Designing a minibinder against a HigA family antidote protein

Let us begin with the surface our binder is to cover. It belongs to a HigA family addiction module antidote protein from Pseudomonadota, and it combines several helical stretches with loops, including the chain's N-terminal segment. Every structure and binding effect you will hear about comes from computation, and none has been measured.

Here is the target: MEKSDMSVFEPMRPMERCPSHPGALLDELIPATGKTKVEIANLLGISRQQLYDIIREKKPVSPAVAARLGKMFGDGAAIWLRTQAAYDAWHAEREVDVSAIPRLHAA

And here is the starting binder, a helical miniprotein of 82 residues: SKEFEKFIKKELDELREIVEKEVKDEEVKNALLTAVIALEIALRKGDLINFLIGIFDFIEAAKKKGVKKSYEKAKKILKLVQ

Predicted starting complex, target first:
Amino acid sequence: MEKSDMSVFEPMRPMERCPSHPGALLDELIPATGKTKVEIANLLGISRQQLYDIIREKKPVSPAVAARLGKMFGDGAAIWLRTQAAYDAWHAEREVDVSAIPRLHAA
Amino acid sequence: SKEFEKFIKKELDELREIVEKEVKDEEVKNALLTAVIALEIALRKGDLINFLIGIFDFIEAAKKKGVKKSYEKAKKILKLVQ
């Protein structure tokens, strides 16, 4: 189905649907390894609690954890950090009051 | 739509096959197959943002590793979803 030519030139707007937290990706990847969540936490060098908090979307994937996940799953830290950033941006744009922040122009 | 989802799923199945045939380095192959799994998850959830993140990351990795057929297929898939 073709879109109008104007849609090609419009800036992308944030999706109405919240993008998945990287914990959701991790939760689906772990079964494919054949290992338990406890085993994965040990291999990553993080606590079970930290792993569960990430999967339950209570804690972010930090840069350190992203590096470890990137080594474990092989495509580097970037996908983990970008996925986390998309989730955080969606929430920040809806949750942070910026009404007092002025728009500035370069003179 | 469910029809569009099925169509893209077939394209991802083909990408998986191309990766399995083209990529000889086992670690590179496993990394790219993991990336395909991430795309499948995003597709199933209707998560366009994470699908675009995943496909751009796949394309960059495929380009860096010189796996031309996988690269070209991933670019085709990106065009289909844009």

At the outset, the binder has no reliably modelled position on the target. Each design is made from the best one so far, which I call the reference, and is compared with it. Substitutions always refer to the binder.

We start with A35Y/L48Y, which, set against the starting binder, is predicted to bind far more strongly. There are no trustworthy old contacts to compare, but now a pose emerges. Y35, in the binder's second helix, lies against target D75 and I79 and hydrogen-bonds to the D75 backbone. Y48, in the third helix, rests on target M12. Tyrosine offers both a broad ring and a hydroxyl, which may suit these partly polar surroundings, though we cannot divide the credit. This becomes the reference.

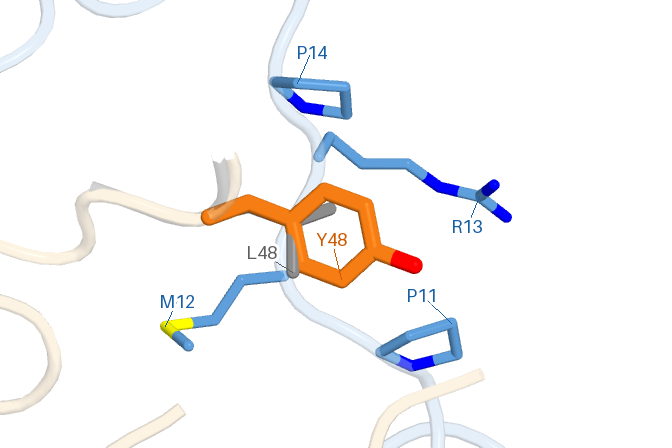
L48Y beside target P11, M12, R13 and P14, with the old binder laid onto the new pose, the old side chain gray, the new one orange and target residues blue. Only one of the repeated predictions is pictured each time, with dashes for its possible hydrogen bonds; the text goes by what most predictions agree on, which may be fewer bonds.

Next is I41E/R44D, in the second helix, and of the two, the reference is by far the better predicted binder. I41 had nestled against target L25 and E28, and R44 had formed a salt bridge with E28. Now the pose cannot be placed with confidence. Two acids facing a leucine and a glutamate plausibly cost hydrophobic contact and turn attraction into repulsion.

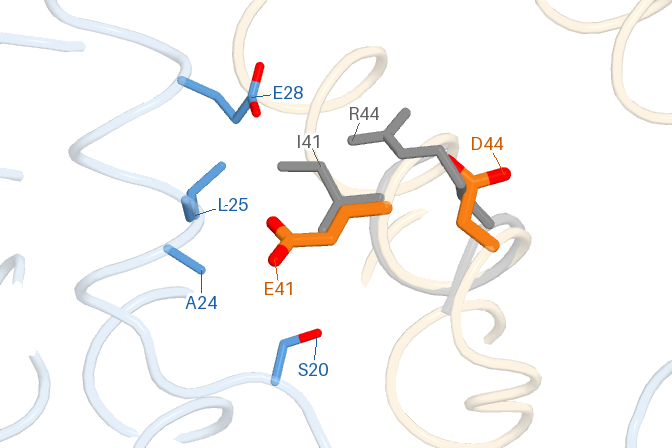
I41E/R44D with target S20, A24, L25 and E28.

Carrying A31L/D57A, the binder is expected to bind worse than the reference. In the second helix, A31 touched target G74, and leucine reaches D75 as well, while binder Y35 loses its packing there. In the third helix, D57 gives up a salt bridge with target R82 for an alanine that only grazes I79. Crowding at one site or lost contact at the other could be responsible.

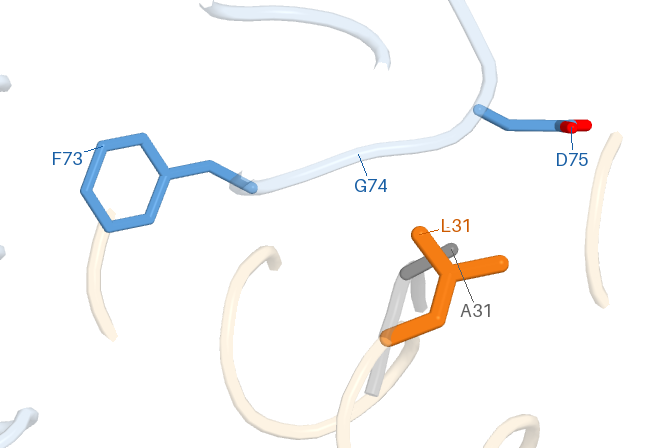
A31L with target F73, G74 and D75.

The A42M variant also comes out weaker in the prediction. This second-helix alanine had no lasting target contact. Methionine reaches target L25, and binder K45 gains a salt bridge with target E28. The added contacts leave the loss unexplained.

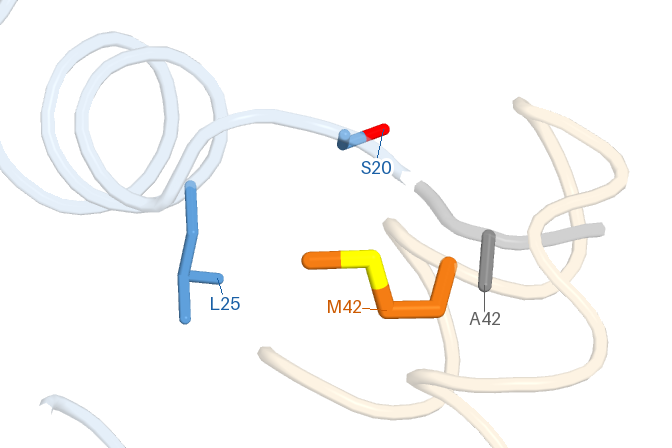
A42M with target S20 and L25.

Between F7N and the reference, the prediction has no clear preference. Neither side chain at this first-helix position holds steadily to the target, which may be why a ring can give way to a small amide.

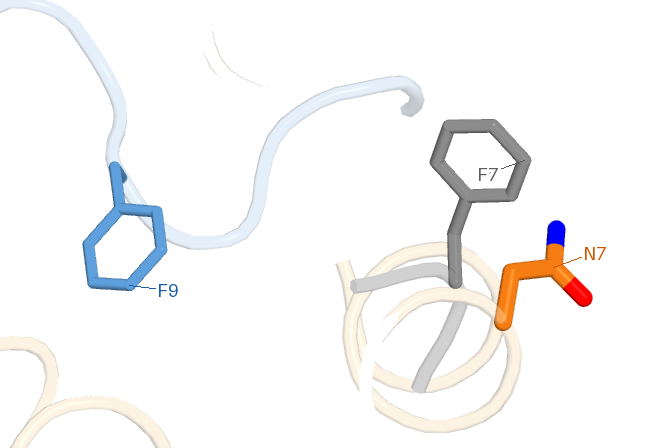
F7N with target F9.

With Y48S/Q82I, computed binding is worse. Serine still touches target M12, as tyrosine did, while the binder's last residue has no sustained contact in either form. I suspect the smaller side chain covers the methionine less well, but the two substitutions are not tested apart.

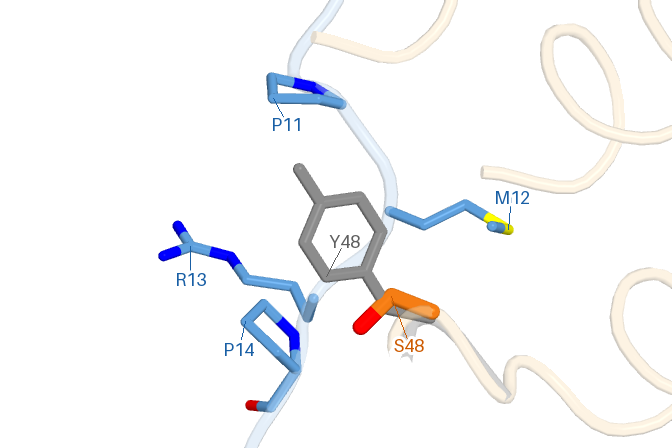
Y48S with target P11, M12, R13 and P14.

Now F4Y, in the first helix, which is modelled as a stronger binder than the reference. Phenylalanine leaned on target V8, whereas tyrosine settles against F9 and M12. The added hydroxyl may favor a different seat for the ring along the target's N-terminal segment. We carry Y4 forward.

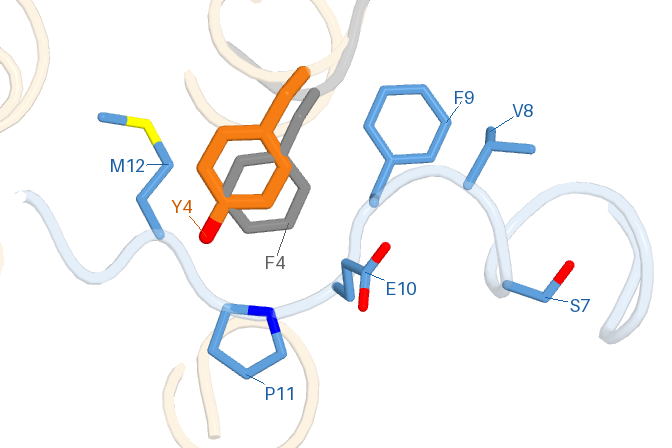
F4Y with target residues S7 through M12.

Compare F56D with this new reference, and neither is clearly the better predicted binder. Both residues at this third-helix position make no steady target contact, which fits the indifference to so drastic a chemical change. We keep F56.

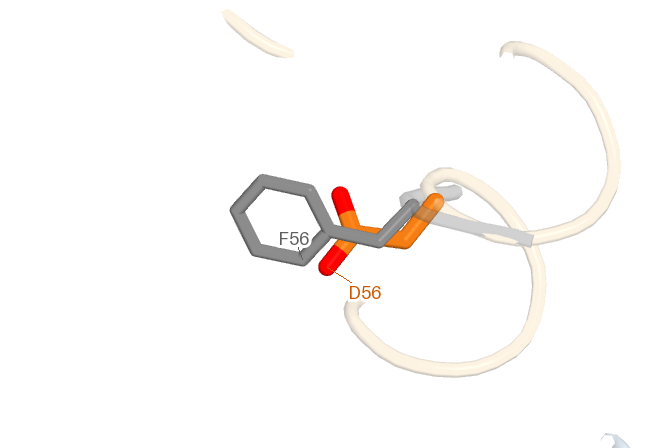
F56D, with no target residue near enough to be drawn.

Carrying D57L, the binder is predicted to bind better. The salt bridge to target R82 goes, and leucine packs against target A78 and I79. An exposed ion pair competes with water, so covering this nonpolar patch may be worth more. The earlier alanine was probably too short to do that. L57 joins the reference.

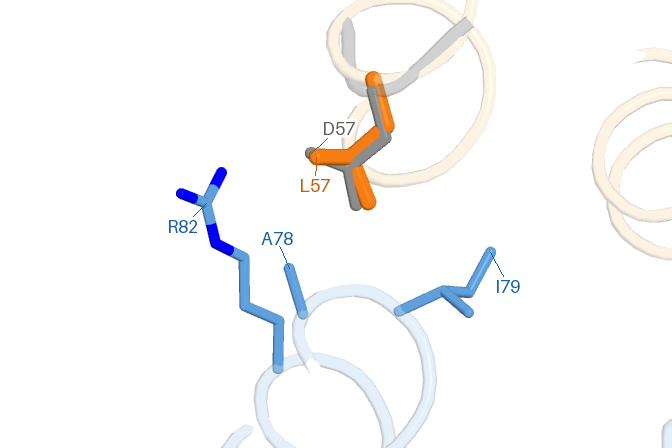
D57L with target A78, I79 and R82.

The D47Q/L57R variant is a far weaker binder in the prediction, with no dependable pose. D47, in the loop before the third helix, had rested on target P19 and hydrogen-bonded to target S20, including its backbone. Longer, neutral glutamine may miss that geometry. Arginine, meanwhile, replaces the leucine on target A78 and I79 and could bring positive charge near R82. Either change might do the damage.

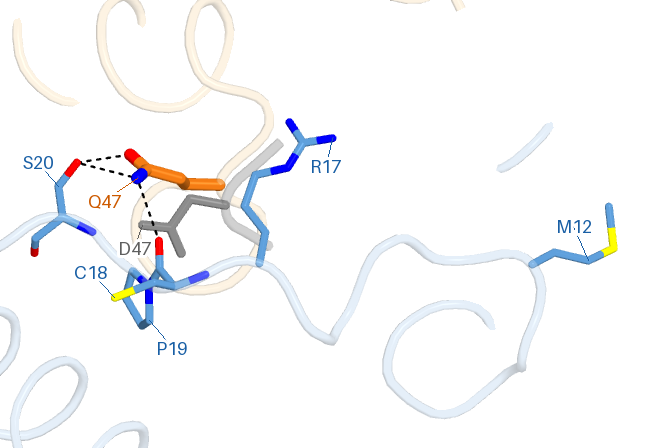
D47Q with target M12, R17, C18, P19 and S20.

Of the reference and I53V, the better computed binder is the reference. Both side chains, in the third helix, lie against target R82. Arginine has a hydrocarbon stem, and valine, one carbon smaller, presumably covers less of it.

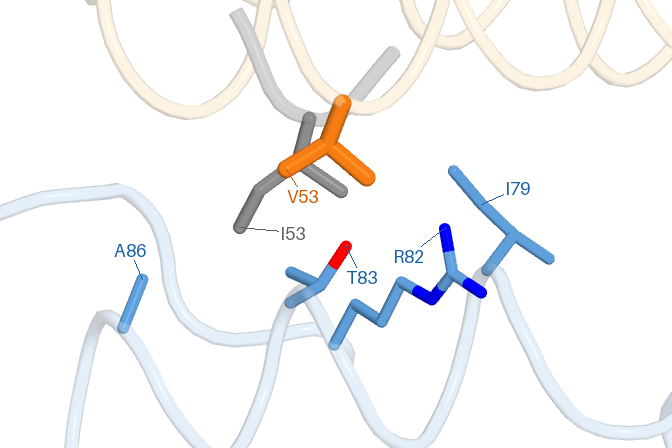
I53V with target I79, R82, T83 and A86.

With A38E/N50F, predicted binding is far worse. A38, in the second helix, sat on target L25. Glutamate also reaches I79 and D75, putting like charges close together. N50, in the third helix, trades its hydrogen bond to the target S20 backbone for a phenylalanine against L25, I79 and T83.

The neighbors shift too. Binder A31 leaves target G74 and D75, and binder T34 moves from L29 to D75, while binder Y35 gains a hydrogen bond to the D75 backbone and K45 a salt bridge with E28. Repulsion, crowding and the lost S20 bond are all plausible causes.

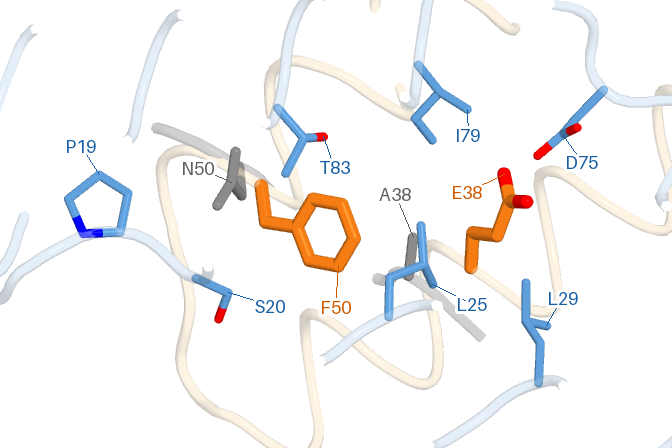
A38E/N50F with target P19, S20, L25, L29, D75, I79 and T83.

The I37V/F56D variant is expected to be a stronger binder than the reference. In the second helix, I37 contacted target L25 and L29, and valine keeps both while adding E28. D56 just brushes target R82, where phenylalanine had no regular contact. Since F56D alone made little difference earlier, valine is the likelier contributor, perhaps by letting the helix sit closer. Both substitutions are carried forward.

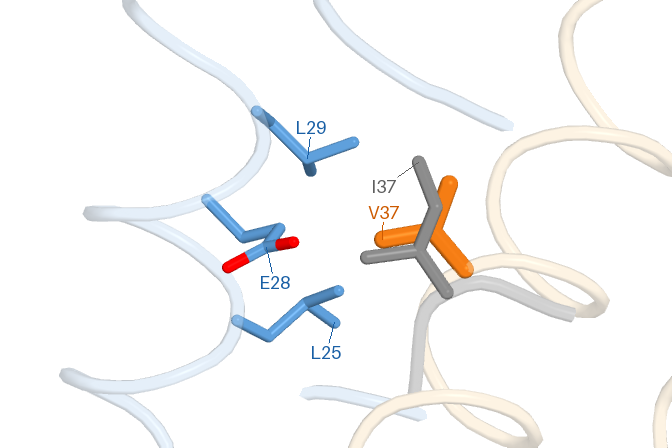
I37V with target L25, E28 and L29.

For Y4F/G54A against this reference, the prediction favors neither. Y4 by now lies along target M6, S7 and V8, and phenylalanine moves to F9. Position 54, in the third helix, only skims target I79 as either residue. The contacts do not tell us why giving up tyrosine costs so little here.

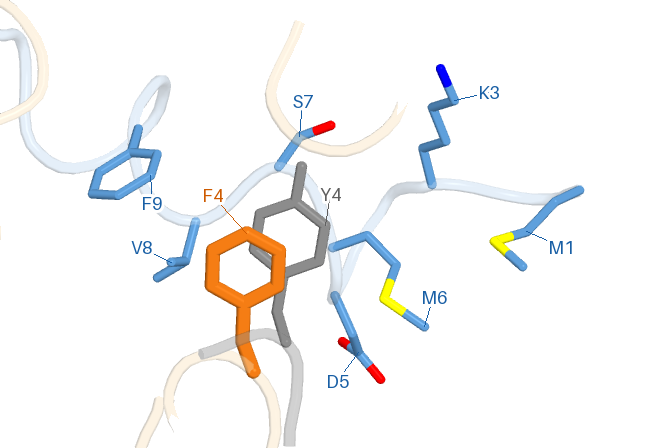
Y4F with target M1, K3 and D5 through F9.

Carrying E5K/A61L, the binder is modelled to bind much like the reference. In the first helix, lysine loses the contact E5 had with target V8. In the third, leucine rests on target D75, which alanine scarcely reached. The effects may be small, or they may cancel.

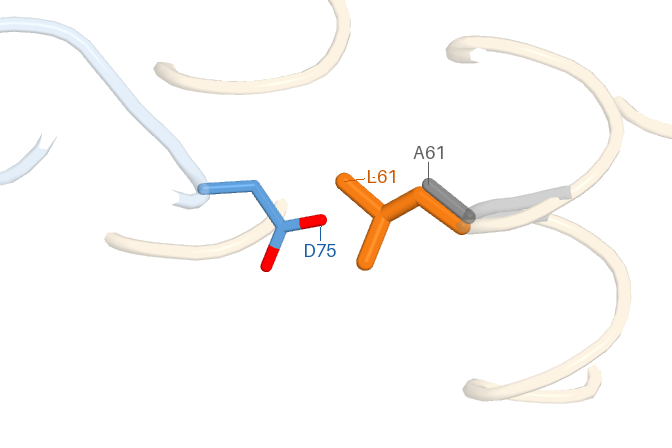
A61L with target D75.

Y4F/N30T likewise gives about equivalent predicted binding. Phenylalanine keeps target S7 and V8 but loses M6. In the second helix, threonine packs against target F73, which asparagine hardly met. Again, an added contact brings no clear net gain.

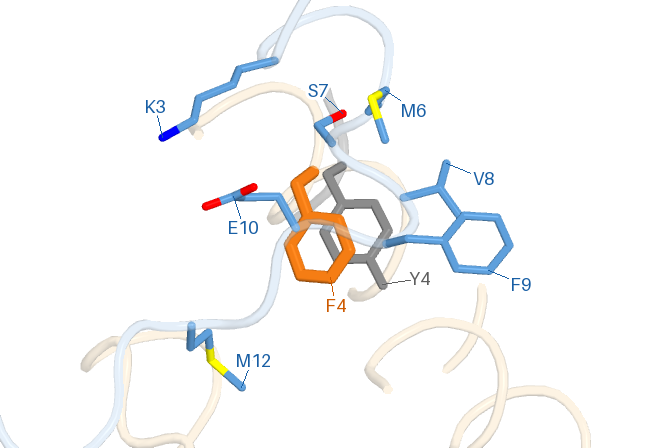
Y4F with target K3, M6, S7, V8, F9, E10 and M12.

So the best design overall carries F4Y/A35Y/I37V/L48Y/F56D/D57L. It has a confidently modelled interface and is predicted to bind far better than the start.

Here is its sequence: SKEYEKFIKKELDELREIVEKEVKDEEVKNALLTYVVALEIALRKGDYINFLIGIDLFIEAAKKKGVKKSYEKAKKILKLVQ

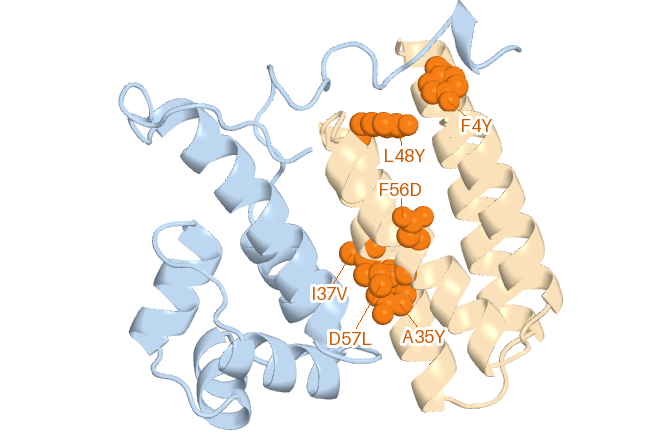
The whole final complex, with the target pale blue, the binder pale orange and side chains that differ from the start as orange spheres.

What, then, does this target want? The predictions favor a nonpolar second-helix face, with binder V37, A38 and I41 over target L25, and R44 alongside to pair with target E28. They favor tyrosines at binder 35 and 48, against target I79 and M12, and substantial aliphatic side chains at binder 53 and 57, against target R82 and the A78 and I79 patch. Binder 4 suits an aromatic ring along the target's N-terminal segment, with tyrosine preferred in the only isolated comparison. The short polar binder residues D47 and N50, bonded to target S20, look worth keeping.

The predictions discourage acids facing target E28 or D75, arginine at binder 57, and extra bulk at binder 31 or 42, although all but the last of these lessons come from paired substitutions. And throughout, more contacts alone do not guarantee better predicted binding.